The starting design is a 91-residue minibinder against a LacI family transcriptional regulator from Bacillus.

Target sequence: MGRLITSIKQTTKLFRAPQRIGEITEYKGKPYLIIGIENFQIIGNQISIWYTVQDMENHNFISKQAAYPEYGLEEAYVQGKYDADFEHVQLGRTFECEGERYKILEYTDIVLKGTDIEVSFMASKVLPVDRKTVKSRYLNEKKKKLAIEIL

Starting binder: SPFKDKKLKVSKNENGDDIFEAVVRDKKTGEIREADTVFPATPVYYFDEDEDSEEYREKMRQKRAVRFIERLESGDIDKEKVESFIREYFN

Structure prediction before any mutation:
């Protein structure tokens, strides 16, 4: 076993609740504490979630460092049916709220509510130098290539 | 809780952008308010780092771990519930 903090993928059939932050999950026979959500994907009748996890059998300490600087972070959620396209809440995507632009940074919860999936996320303000059109075209092309290669 | 009971309502503006009525919480103050959000019809991404690198991904995992500790200390995540899951698994 190597790292105290790592990433694991878990797949759940839709209409069964996926595991949430604070729960223990088993991966390859070992217990992990779910401490965050890195990404998710819905394909057919399954939802796959990449969790950030802590190895419960690793005795190393997490070093607490200065918190990420706050730039007016917001927490919001989106709810849609399991077959909805969740492109609105992809990490790195921007949106506007009350005249300010925000970037989706981190998922904070994924919850099954009936036939709907609720995705909660945090976002931070995009800094003043904004070359939206030029940068977004370039990064959208890079993101499309990355989405093909993401596990 | 007002945050948990609100659903996003979607409409479109003249450019085809999605407009969501959202409930947002300011992380610094804890204030909960209604806000309109606008998602451009063409997805727009912003990256100011090499965010597909393993170095960046590892940095973000460490930040999520720190945020998890902060959420436990603040009570956003129920500490006793987490401990209960641990006890149940190992018993």
């Amino acid at each position: 076993m190597g790292r105290l903090i790592t990433s694991i993928k878990q797949t759940t059939k839709l209409f069964r609740a996926p595991q949430r932050i604070g729960e223990i999950t088993e991966y390859k026979g070992k217990p992990y504490l779910i401490i965050g959500i890195e990404n998710f994907q819905i394909i057919g009748n399954q939802i796959s979630i990449w969790y950030t996890v802590q190895d419960m059998e690793n005795h190393n300490f997490i070093s607490k460092q200065a918190a990420y600087p706050e730039y007016g972070l917001e927490e919001a959620y989106v709810q849609g049916k399991y077959d909805a396209d969740f492109e609105h809440v992809q990490l790195g995507r921007t949106f506007e709220c009350e005249g300010e632009r925000y970037k989706i940074l981190e998922y904070t919860d994924i919850v099954l509510k009936g036939t709907d999936i609720e995705v909660s996320f945090m976002a931070s303000k995009v800094l003043p130098v904004d070359r939206k059109t030029v940068k977004s075209r370039y990064l959208n092309e890079k993101k499309k290539k990355l989405a093909i290669e993401i596990l | 809780s007002p945050f948990k009971d609100k659903k996003l309502k979607v409409s479109k503006n003249e450019n085809g952008d999605d407009i969501f009525e959202a409930v947002v919480r300011d992380k610094k103050t804890g204030e909960i308010r209604e806000a309109d959000t606008v998602f451009p019809a063409t997805p727009v991404y912003y990256f100011d780092e090499d965010e597909d690198s393993e170095e960046y991904r590892e940095k973000m995992r460490q930040k999520r771990a720190v945020r998890f500790i902060e959420r436990l200390e603040s009570g956003d995540i129920d500490k006793e519930k987490v401990e209960s899951f641990i006890r149940e698994y190992f018993n």

Every structure and binding outcome here is computed, not measured.

The binder's second and third strands pair with the target's backbone at Glu75 and Glu96. A long loop then follows target Gly92 to Thr94. The first helix meets target Glu38 and Glu106 and a hydrophobic patch around Leu33, while the second lies against target Ile24 and Pro31. Below, residues belong to the binder unless marked as the target's.

## Trial 1: Arg25Lys

Arg25Lys leaves predicted binding essentially unchanged. Lysine keeps the backbone hydrogen bond to target Glu75 but loses the salt bridge, which therefore seems dispensable. We keep the starting design.

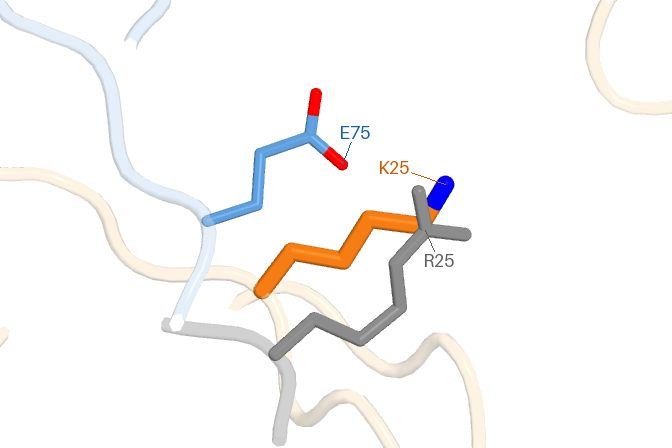
Arg25Lys beside target Glu75, with the old side chain gray, the new one orange and the target blue. In every panel, a dashed line is a polar contact in that particular model; only those that persist from model to model count as bonds in the text.

## Trial 2: Asp48Tyr

With Asp48Tyr, the predicted effect is neutral, so aspartate stays. It only grazes target Lys103, and tyrosine only grazes target Val129, so the larger side chain apparently finds little to hold.

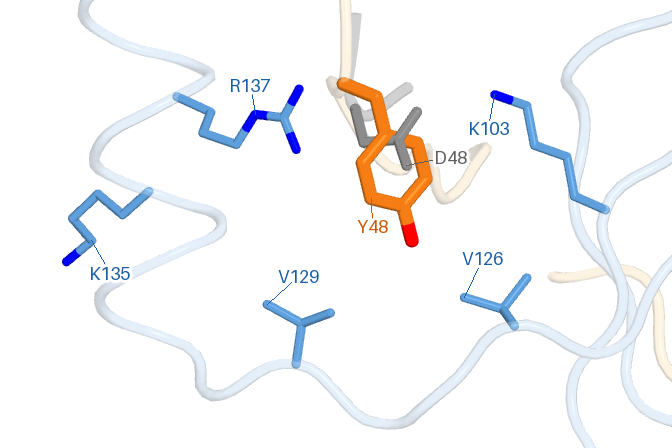
Asp48Tyr with target Lys103 and Val129.

## Trial 3: Lys4Arg/Arg67Glu

Lys4Arg/Arg67Glu is predicted to destabilize the complex severely and is dropped. Lys4 has no consistent partner, whereas Arg67 rests on target Met122 and forms a salt bridge with target Glu106. The variant cannot be placed reliably. Repulsion between glutamates is a plausible cause, though neither change is tested alone.

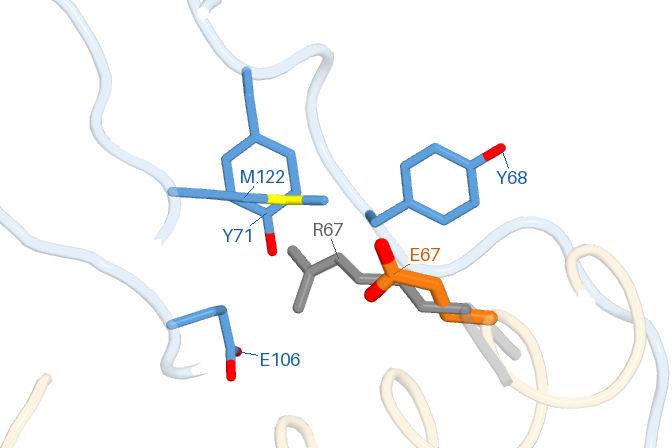
Arg67Glu with target Glu106 and Met122.

## Trial 4: Tyr46Asn/Phe68Ala

Tyr46Asn/Phe68Ala comes out far behind in the prediction, with no dependable binding geometry, and is discarded. Tyr46 lies against target Lys103 and Val126, and Phe68 against target Ile21, Leu33 and Ile35. Losing either ring could be responsible.

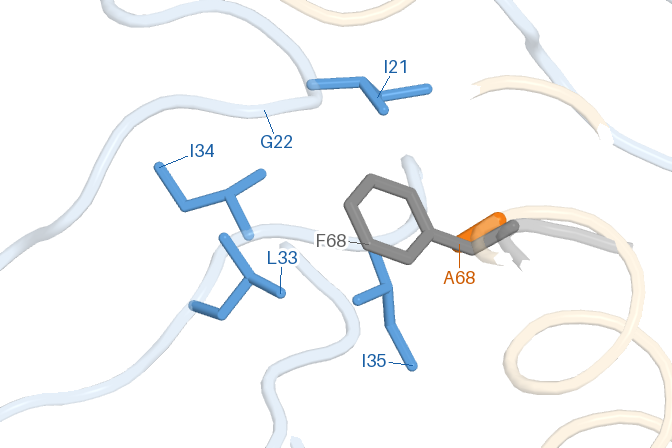
Phe68Ala with target Ile21, Leu33 and Ile35.

## Trial 5: Tyr46Asp

For Tyr46Asp, predicted binding is about the same, and we keep tyrosine. Aspartate gives up the ring's packing but retains the backbone hydrogen bonds to target Gly92 and Lys103. The backbone seems to matter most here, which points toward Phe68Ala as the previous trial's problem without proving it.

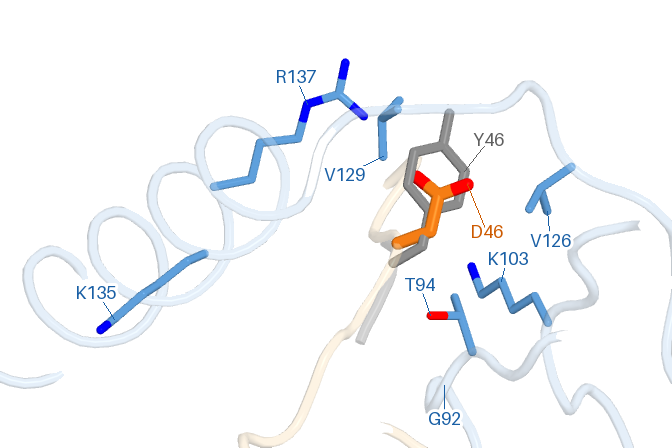
Tyr46Asp with target Gly92, Lys103 and Val126.

## Trial 6: Phe39Tyr/Phe85Tyr

Phe39Tyr/Phe85Tyr comes out level in the prediction and is not adopted. Position 39 leaves target His88 and Phe95 for a glancing contact with target Glu96, while position 85 stays on target Glu23. The binder shifts, and Phe20 and Val38 reach target Phe95, perhaps compensating.

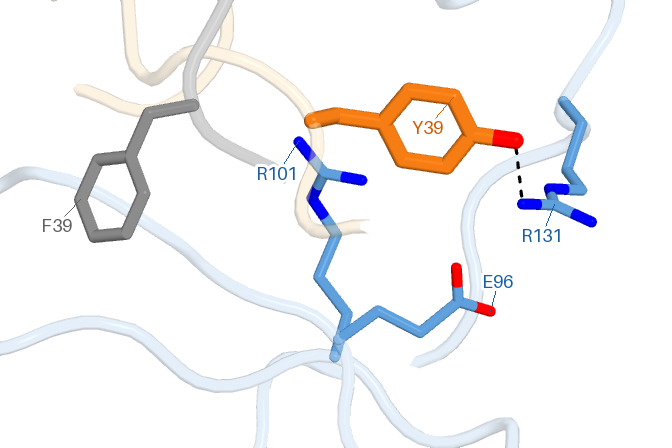
Phe39Tyr near target Glu96, with the old binder superimposed on the new pose.

## Trial 7: Asp52Trp/Val82Asn

The predicted effect of Asp52Trp/Val82Asn is negative, so neither is kept. Position 52 loses a faint contact with target Leu146. Where Val82 rests on target Gly22, asparagine hydrogen-bonds to that residue's backbone and touches target Ile24. Elsewhere, Arg67 loses its salt bridge to target Glu106, but other contacts form, leaving the cause unclear.

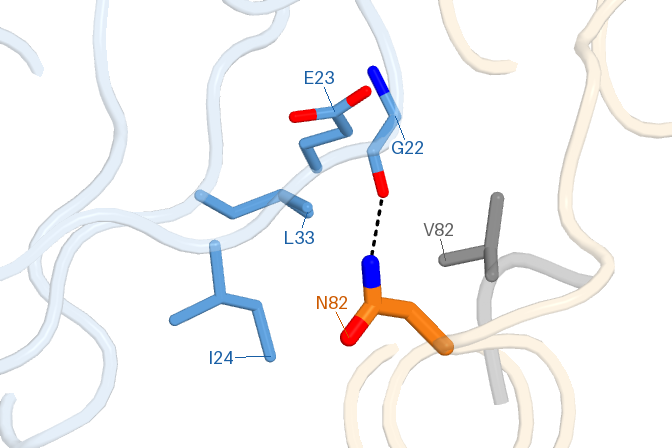
Val82Asn with target Gly22 and Ile24.

## Trial 8: Glu58Leu/Phe68His

Glu58Leu/Phe68His sharply reduces predicted binding and is rejected. No reliable pose emerges. Leucine cannot keep Glu58's salt bridge to target Arg3, and histidine is more polar than the ring it replaces on the hydrophobic patch. Phe68 again looks important, but again it does not change alone.

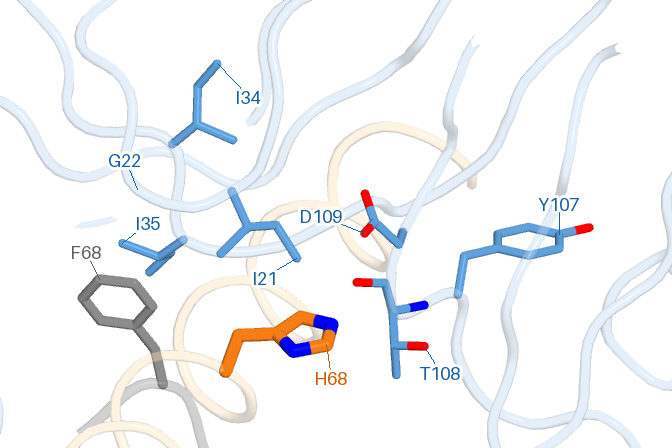
Phe68His near target Ile21 and Ile35, with the variant superimposed on the earlier pose.

## Trial 9: Lys63Val/Val66Gln

Lys63Val/Val66Gln makes little difference to predicted binding. Valine at 63 touches target Tyr68 as lysine does, and either residue at 66 merely brushes target Ser63 and Lys64. The starting design remains the best design so far.

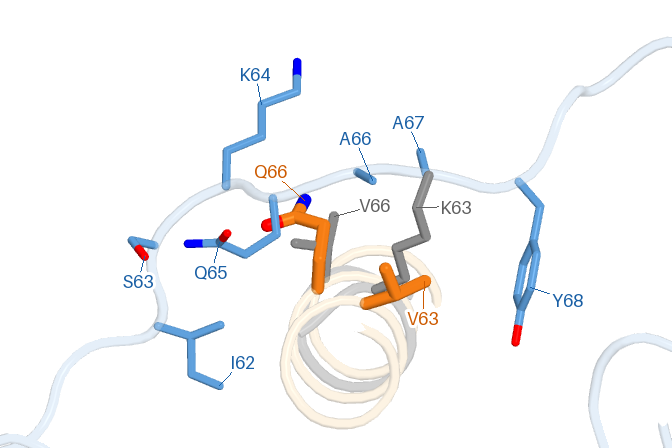
Lys63Val/Val66Gln along target Ile62 to Tyr68.

## Trial 10: Asp18Val

Asp18Val is predicted to stabilize the complex. Valine gives up a hydrogen bond to target His88 but packs against both it and target Asp85. Lys12 gains a salt bridge to that aspartate, Phe20 reaches target Phe86, and the Lys6 backbone bonds to target Gln79. Removing a negative charge near target Asp85 may let these surfaces settle together. This becomes the best design so far.

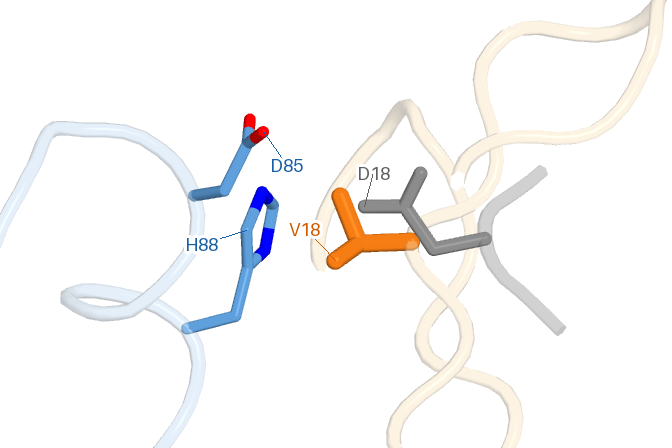
Asp18Val with target Asp85 and His88.

## Trial 11: Asp48Glu/Asp52Asn

Adding Asp48Glu/Asp52Asn has a neutral predicted effect, and we leave both out. In the best design so far, Asp48 forms a salt bridge with target Lys103, whereas glutamate only skims target Arg137. Position 52, previously without a steady partner, meets target Lys144, possibly offsetting that loss.

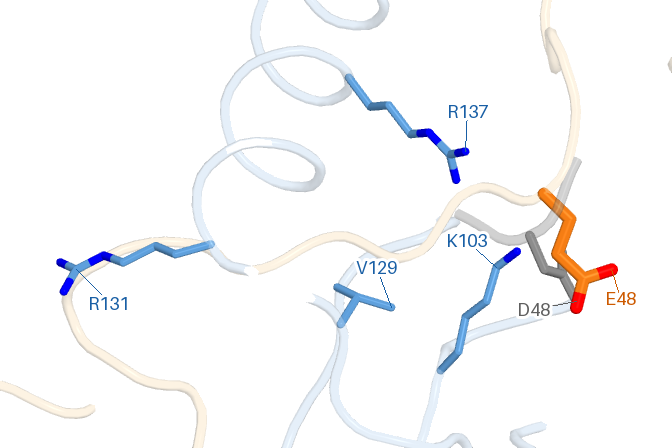
Asp48Glu with target Lys103 and Arg137.

## Trial 12: Arg25Met/Glu49Asp

With Arg25Met/Glu49Asp, predicted binding is reduced, and the pair is dropped. Methionine loses both the salt bridge and the backbone bond to target Glu75, and the binder shifts. Position 49 goes from no lasting contact to grazing target Lys143 and Lys144. Since lysine at 25 preserves the backbone bond and is tolerated, lost strand pairing is a reasonable suspect.

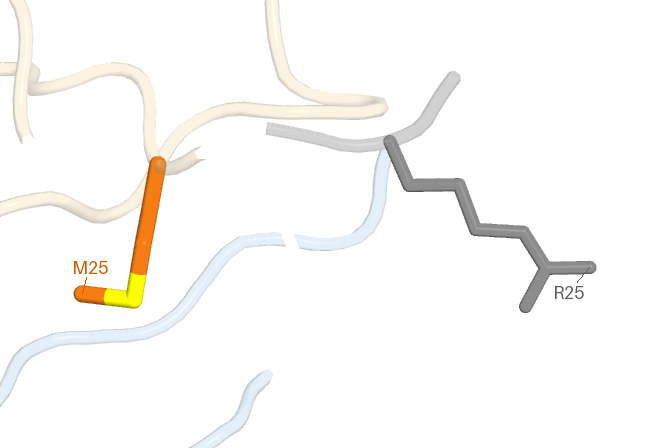
Arg25Met, with the old binder superimposed on the new pose and no target residue near enough to draw.

## Trial 13: Tyr46Asp

Tyr46Asp, now alongside Val18, leaves predicted binding unchanged and is not carried forward. Aspartate keeps the backbone bond to target Lys103 and regains one to target Gly92, while packing moves from target Val126 and Val129 to target Lys103 and Val126. The ring again appears optional.

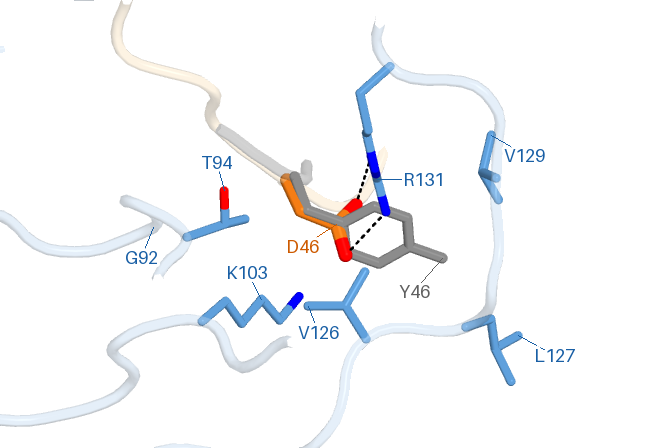
Tyr46Asp with target Gly92, Lys103, Val126 and Val129.

## Trial 14: Thr37Leu/Arg67His

Thr37Leu/Arg67His comes out ahead in the prediction. Leucine keeps threonine's contacts with target Phe95 and Cys97 and extends to target Phe121, a nonpolar setting that should suit it. Histidine trades the salt bridge with target Glu106 for a hydrogen bond, stays on target Tyr68 and Met122, and adds target Ala67. Either change could supply the gain, and both join the best design so far.

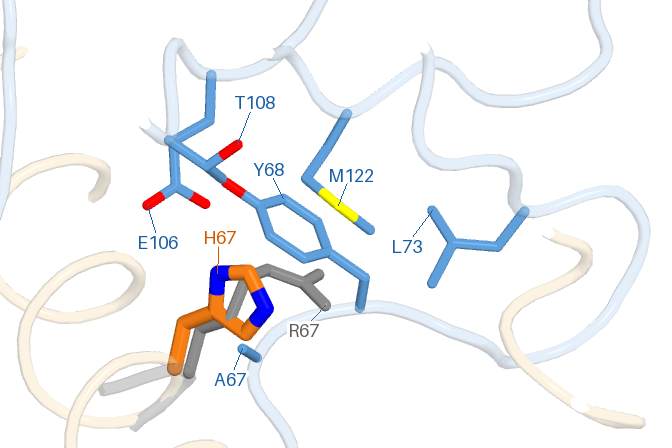
Arg67His with target Ala67, Tyr68, Glu106 and Met122.

## Trial 15: Arg64Leu/His67Val

For Arg64Leu/His67Val, the predicted effect is strongly negative, and neither is retained. Leucine touches target Thr52 and Glu106 but loses arginine's salt bridge to target Glu38 and hydrogen bond to target Thr52. Valine keeps only target Tyr68, forfeiting the hydrogen bond to target Glu106. The pair probably leaves this acidic surface short of polar partners.

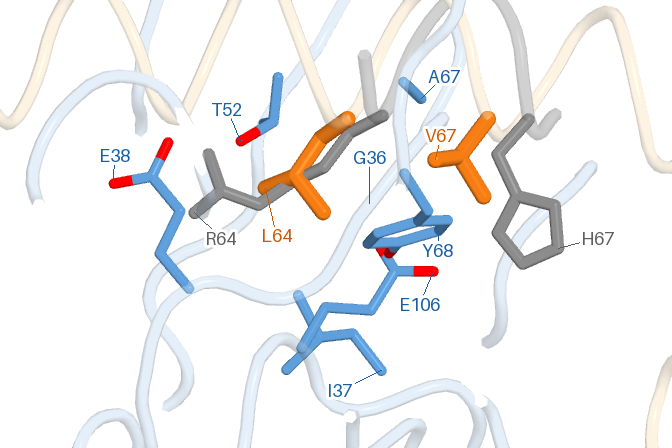
Arg64Leu/His67Val with target Glu38, Thr52, Tyr68 and Glu106.

## What the predictions favor

The best design overall carries Asp18Val/Thr37Leu/Arg67His and comes out far ahead of the start in the prediction, with a confidently modelled interface.

Its sequence is: SPFKDKKLKVSKNENGDVIFEAVVRDKKTGEIREADLVFPATPVYYFDEDEDSEEYREKMRQKRAVHFIERLESGDIDKEKVESFIREYFN

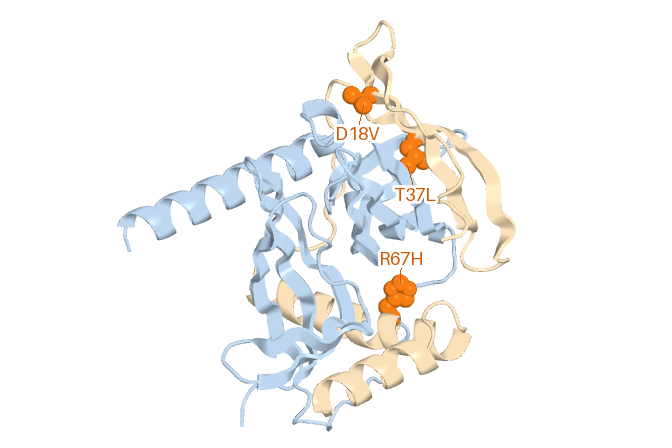
The whole final complex, with the target pale blue, the binder pale orange and the changed side chains as orange spheres.

Along the strands, the predictions favor backbone pairing through positions 23, 25 and 38, with arginine or lysine at 25. Around that pairing they favor nonpolar side chains: valine rather than aspartate at 18, facing target Asp85 and His88, and possibly leucine at 37, against target Phe95 and Phe121. Loop positions 46 and 48 and helix positions 63 and 66 appear more forgiving.

On the first helix, the favored pattern is arginine at 64 for target Glu38, a hydrogen-bond donor such as histidine at 67 for target Glu106, and phenylalanine at 68 for target Ile21, Leu33 and Ile35. The cautions all come from paired changes, but they suggest avoiding an acid at 67, purely aliphatic residues at 64 and 67, a small or polar residue at 68, and anything that unpairs the strand at 25.